# A nanobody against a Hyphomicrobiales phage tail assembly protein

The target is a phage tail assembly protein from Hyphomicrobiales, possibly a single domain of it: MNKHDLKYPITVNGATISSVTIRRPNGGDMVAIGDQVAELMKFYSSNAKASQEYVLAEAAAKLSGTGTDLEAIAAKMTPPTSAVFSAMVDIASRLAGLGEAAAELDVTDLQDIAGKALNTGEAPGRGTVETGDA

The starting binder is a 122-residue nanobody: QLQLVESGGGLVQPGGSLRLSCAASGFTYFMSLDAWVRQPHGKGLEYIATIISIDGSTWYSDSVKGRFTISRDNAKNTLYLQMNSLKPEDTAMYYCAKTKLGLYIDEPITYKGQGTQVTVSS

The site is mostly helical. One stretch of the target, from Leu40 to Ala59, offers nonpolar side chains such as Met41, Phe43, Tyr44 and Val55, while another carries Gln111, Asp112, Gly115, Leu118 and Asn119. The nanobody's CDR1 and CDR3 loops each reach both stretches, and CDR2 and its flanking strands lie along the first.

Residues are numbered sequentially along each chain, without an antibody scheme. All structures and binding outcomes here are predicted computationally, not measured.

## CDR2, its flanking strands and the neighboring loops

The first step changes tyrosine 29 to phenylalanine in CDR1 and isoleucine 54 to valine in CDR2. Tyr29 only grazes the target's Asn119, while Ile54 rests on its Met41 and Tyr44. The pair ranks worse than the start, which remains the current lead. The variant cannot be placed reliably on the target, so contacts cannot tell us whether the lost hydroxyl or the lost methyl matters.

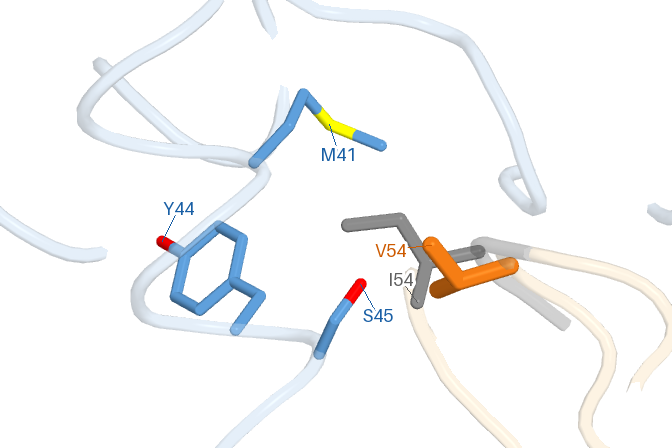
Isoleucine 54 to valine beside target Met41, Tyr44 and Ser45, with the old side chain gray, the new one orange and target residues blue. Throughout, dashed lines are the polar contacts of just the one model drawn; the text follows the consensus of the predictions, so the two can differ.

The next step combines threonine 50 to asparagine, at the base of CDR2, with lysine 100 to tyrosine in CDR3. Thr50 hydrogen bonds to target Gln52, and Lys100 forms a salt bridge with target Asp112. The calculation disfavors the combination. No dependable binding mode emerges; losing the charge pair is a plausible cost, but neither mutation is tested alone.

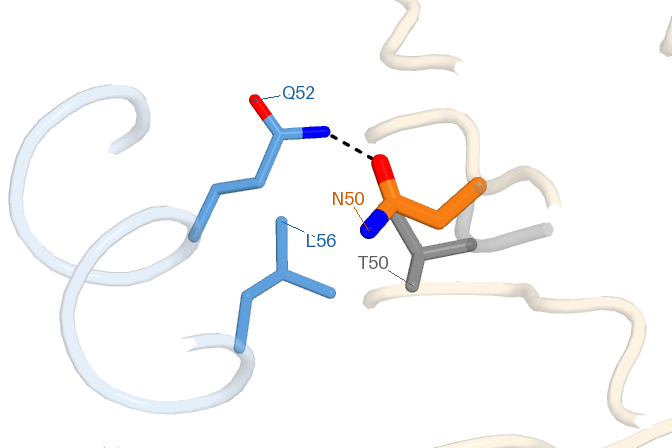
Threonine 50 to asparagine, with target Gln52 and Leu56.

Tryptophan 59 to serine alters the strand after CDR2, where the indole lies against target Gln52 and Leu56. This variant is expected to be a weaker binder. Its placement is uncertain, probably because a small polar side chain cannot cover the helix surface as the broad ring does.

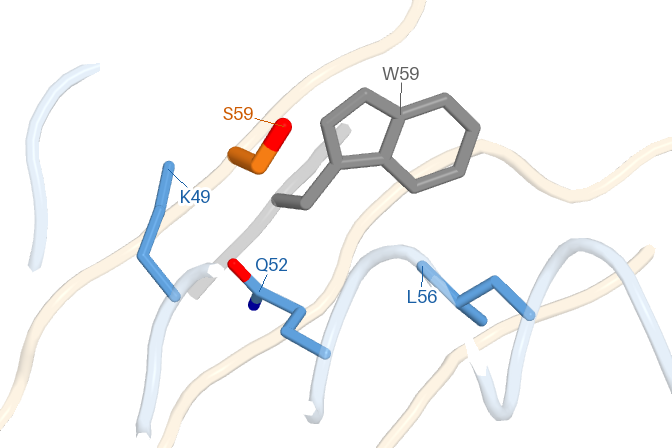
Tryptophan 59 to serine, with target Lys49, Gln52 and Leu56.

Threonine 28 to asparagine comes together with threonine 50 to leucine. Thr28, in CDR1, makes a backbone hydrogen bond with target Asn119, and Thr50 has its bond to target Gln52. The result ranks worse, leaving the start as the current lead. There is again no trustworthy pose to inspect. Both replacements of Thr50 are larger and lack its beta branch, but each has a companion mutation that could be responsible.

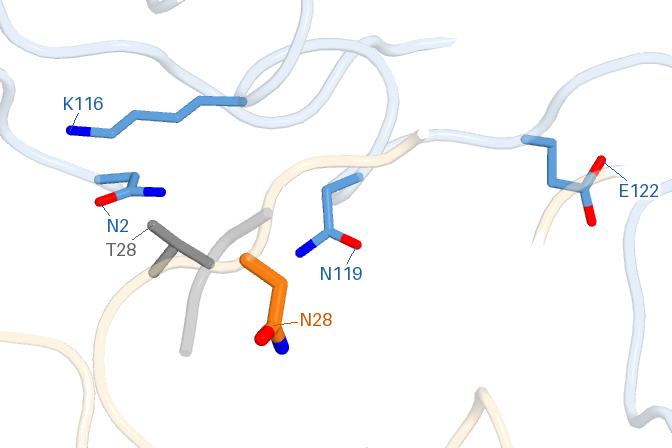
Threonine 28 to asparagine, near target Lys116, Asn119 and Glu122.

## The edge of CDR3

Isoleucine 105 to proline changes a CDR3 residue that has no consistent partner on the target. The calculation favors it, and it becomes the current lead. The nanobody settles into a different pose, with Pro105 against target Ala74 and Met77, and the binder's Pro108 gaining target Val55. Proline may help both by offering a compact nonpolar surface and by restricting the loop's backbone.

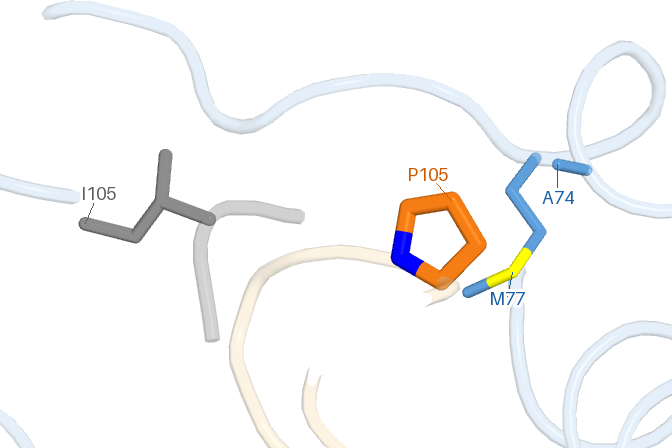
Isoleucine 105 to proline beside target Ala74 and Met77, with the old binder superimposed on the new pose.

## CDR1 between the helices

With Pro105 in place, the next mutation is methionine 31 to phenylalanine. Met31 touches target Tyr44 and Ala48. The variant ranks better and is carried forward. Phe31 reaches the target's Leu40, Met41 and Tyr44 on one side and its Gly115 and Leu118 on the other, so the rigid ring probably fills this nonpolar space more fully than methionine does. Nearby, binder Ile54 picks up target Ser45, while binder Phe30 gives up its packing against target Gly115.

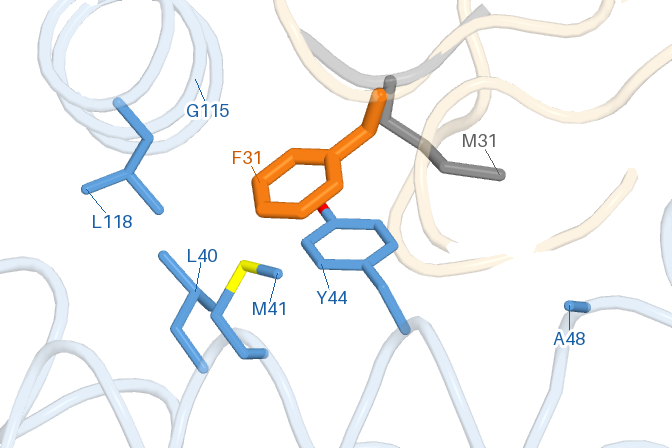
Methionine 31 to phenylalanine, among target Leu40, Met41, Tyr44, Ala48, Gly115 and Leu118.

Tyrosine 29 to leucine follows. In the current lead, Tyr29 now hydrogen bonds to target Tyr44 and lies across target Gln111, Asp112 and Gly115. The mutation is strongly disfavored. The pose moves, leaving Leu29 with just a backbone hydrogen bond to target Asn119, and binder Phe30 loses its main-chain bond to target Gly115. Leucine has neither the flat ring nor the hydroxyl, which together appear to hold CDR1 in place.

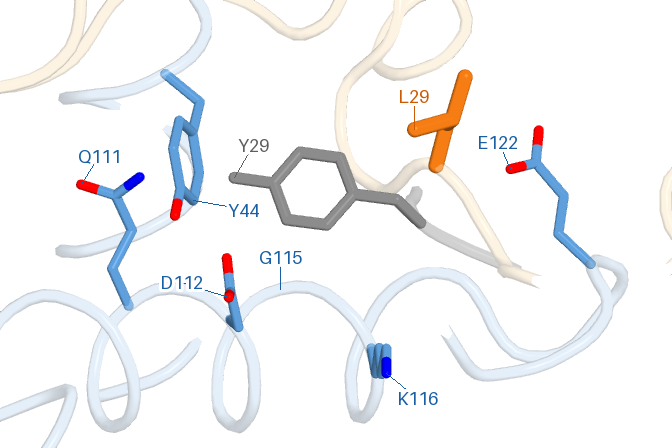
Tyrosine 29 to leucine, with target Tyr44, Gln111, Asp112 and Gly115.

## CDR3 and the pocket at target Phe43

Leucine 103 to isoleucine moves a branch point in CDR3. Leu103 nestles among target Phe43, Pro80, Phe85, Met88 and Gln111, with a backbone hydrogen bond to that glutamine. The isomer ranks far worse. Ile103 keeps much of this and adds target Tyr44, but loses target Pro80 and Phe85. The nanobody also shifts, breaking the bond from its Tyr29 to target Tyr44. Since the two side chains are similarly hydrophobic, shape is the likely issue.

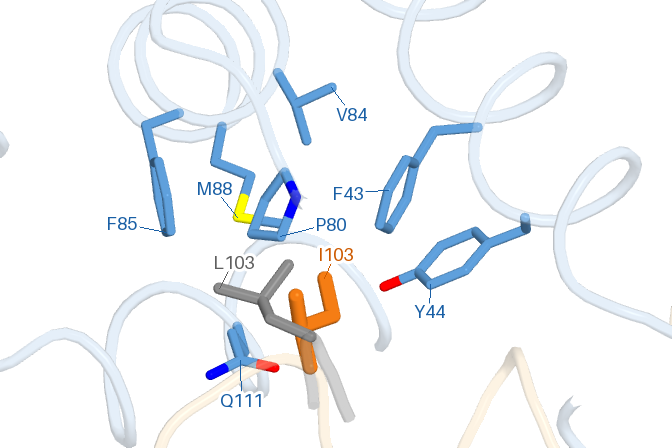
Leucine 103 to isoleucine, among target Phe43, Tyr44, Pro80, Phe85, Met88 and Gln111.

Leucine 103 to glutamate replaces the same pocket residue with an acid. The prediction is a much weaker binder. Glu103 makes none of leucine's contacts and sits near the like charge of target Asp112, while the pose changes and CDR1 loses hydrogen bonds. An unfilled pocket and charge repulsion probably both contribute.

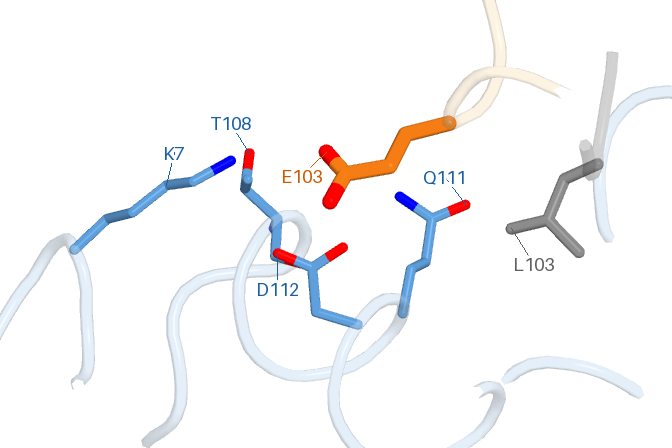
Leucine 103 to glutamate near target Lys7, Thr108, Gln111 and Asp112, with the old binder superimposed on the new pose.

## CDR1 beside target Tyr44

Tyrosine 29 to asparagine returns to the ring that links target Tyr44 with the helix bearing target Gly115. It ranks far below the current lead. In the altered pose, Asn29 merely brushes target Asn119, and the binder's Thr28, Phe30 and Phe31 all lose interactions. With both a polar and an aliphatic replacement disfavored, this position seems to need tyrosine's reach and ring.

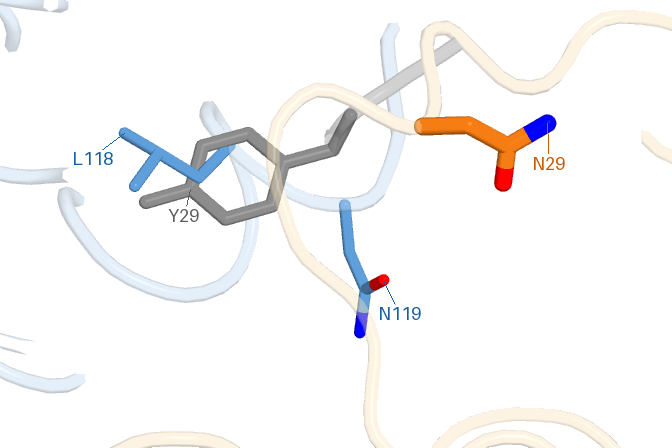
Tyrosine 29 to asparagine near target Leu118 and Asn119, with the old binder superimposed on the new pose.

## CDR2 and the rim of the site

The next step pairs isoleucine 54 to valine with proline 108 to asparagine. In the current lead, Ile54 contacts target Tyr44 and Ser45, while Pro108, late in CDR3, only skims target Glu58. The calculation strongly favors the pair, and both mutations join the current lead. Val54 keeps isoleucine's partners and adds target Met41, while Asn108 lightly touches target Tyr54 and Val55. Binder Thr50 loses its hydrogen bond to target Gln52, so that bond looks dispensable here.

These modest changes do not explain so large a gain, and neither mutation can take sole credit. The same valine belongs to a disfavored pair in the first step, which suggests that its companion or the surrounding design matters.

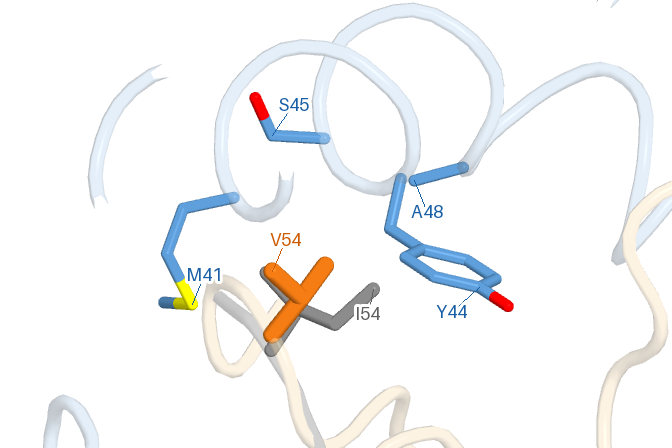
Isoleucine 54 to valine, with target Met41, Tyr44, Ser45 and Ala48.

Isoleucine 51 to asparagine changes a CDR2 residue in marginal contact with target Glu130. The ranking is essentially unchanged, and the current lead keeps isoleucine. Asn51 finds no lasting partner, and the binder's Thr58 and Tyr60 lose packing against target Gly132 and Asp133, respectively. Those contacts with the end of the target chain apparently count for little.

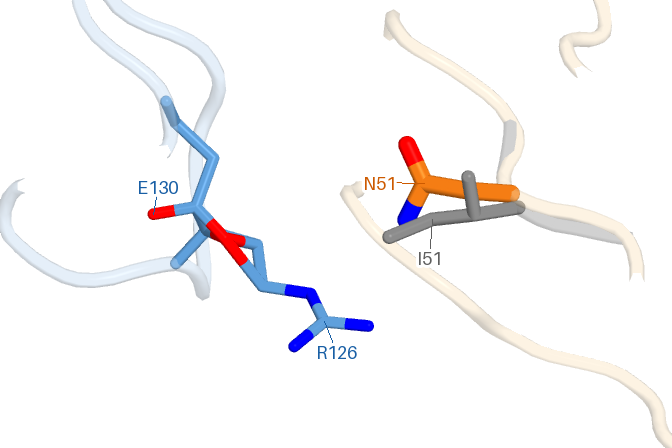
Isoleucine 51 to asparagine, with target Arg126 and Glu130.

## The nonpolar surface under the three loops

Glycine 102 to alanine and leucine 103 to arginine are made together in CDR3. Gly102 grazes target Tyr44 and Gln111, and Leu103 sits against target Phe43, Phe85, Met88 and Gln111. This variant is expected to bind much more weakly. Ala102 makes only glancing contacts, and Arg103 lies against target Pro80, Val107 and Gln111, no longer touching the phenylalanines or Met88. A charge that suits the pocket poorly would fit the glutamate result, although the alanine may contribute too.

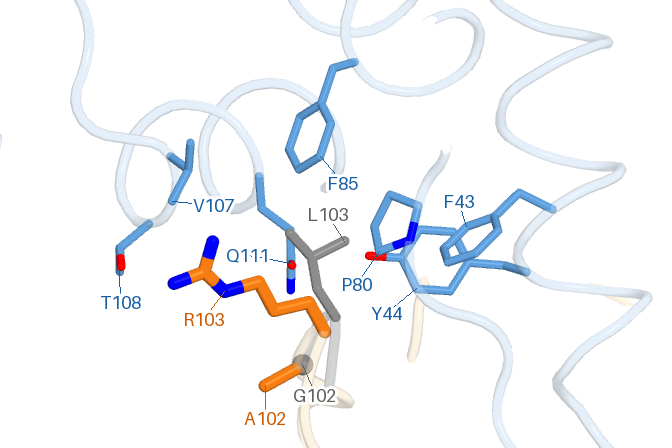
Leucine 103 to arginine and glycine 102 to alanine, with target Phe43, Tyr44, Pro80, Phe85, Val107 and Gln111.

Phenylalanine 30 to tyrosine adds a hydroxyl to a CDR1 ring that rests on target Met41, Leu118, Asn119 and Ala123. The calculation has no clear preference, so Phe30 stays. Tyr30 retains the main-chain bond to target Gly115 and the same packing except for target Ala123, which suggests the hydroxyl is tolerated but adds nothing.

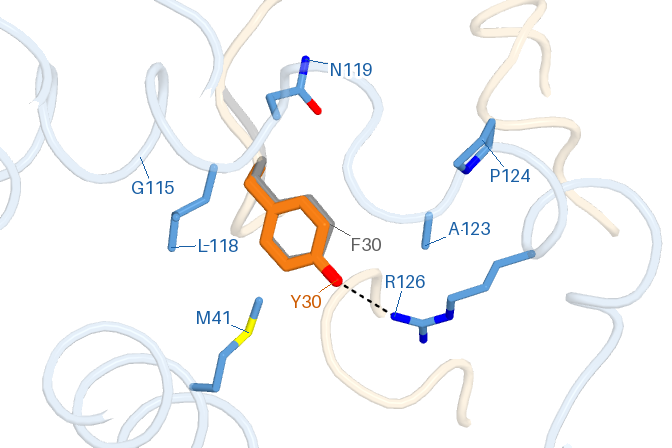
Phenylalanine 30 to tyrosine, with target Met41, Gly115, Leu118, Asn119 and Ala123.

Valine 54 to asparagine puts an amide where CDR2 meets target Met41, Tyr44 and Ser45. It ranks far worse and is not kept. Asn54 hydrogen bonds to target Ser45 but loses valine's packing, and as the nanobody moves, its Tyr29 loses interactions with target Tyr44, Gln111 and Asp112. Added hydrogen bonds from binder Thr50 and Glu107 to target Gln52 and Gln111 apparently cannot compensate.

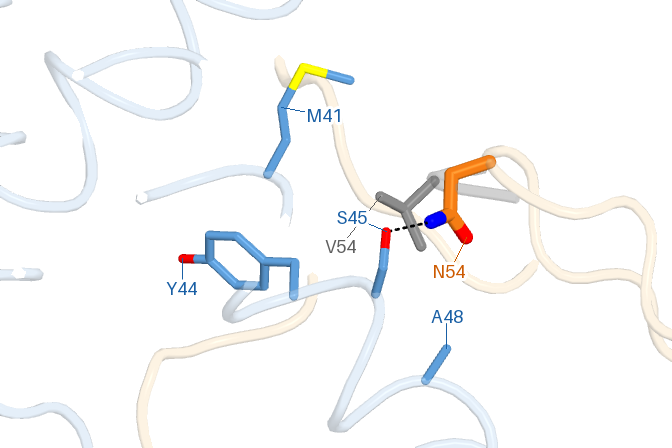
Valine 54 to asparagine, with target Met41, Tyr44, Ser45 and Ala48.

## The interface as a whole

The best design of the series ranks far better than the start and has a confidently predicted interface. It carries methionine 31 to phenylalanine, isoleucine 54 to valine, isoleucine 105 to proline and proline 108 to asparagine.

Its sequence is: QLQLVESGGGLVQPGGSLRLSCAASGFTYFFSLDAWVRQPHGKGLEYIATIISVDGSTWYSDSVKGRFTISRDNAKNTLYLQMNSLKPEDTAMYYCAKTKLGLYPDENITYKGQGTQVTVSS

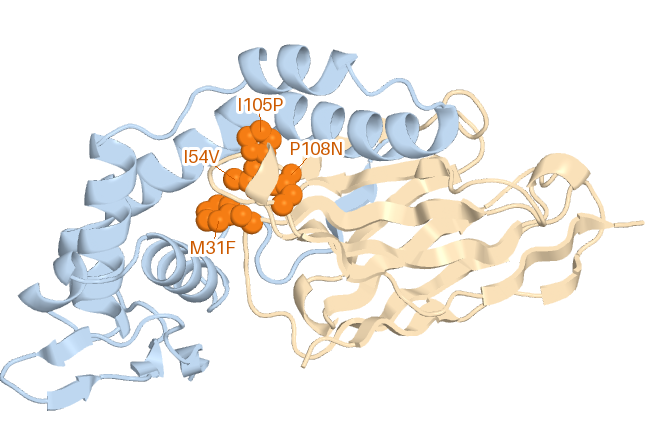
The final complex, with the target pale blue, the binder pale orange and the side chains that differ from the start as orange spheres.

The predictions favor a binder that covers the target's helices with closely fitting nonpolar side chains. In CDR1, that means tyrosine at 29 to bond with target Tyr44, phenylalanine or tyrosine at 30, and phenylalanine at 31 to span the helices. Around CDR2, they favor a compact hydrophobic residue at 54, best seen as valine together with Asn108 in CDR3, and tryptophan at 59 over target Gln52 and Leu56. In CDR3, they favor leucine specifically at 103 and proline at 105, and Lys100 is probably worth keeping opposite target Asp112.

The changes to avoid, by the same predictions, are charge or beta branching at binder position 103, smaller nonaromatic residues at 29 or 59, and a polar amide at 54. On this surface, extra modelled hydrogen bonds do not appear to repay the loss of well-fitted packing.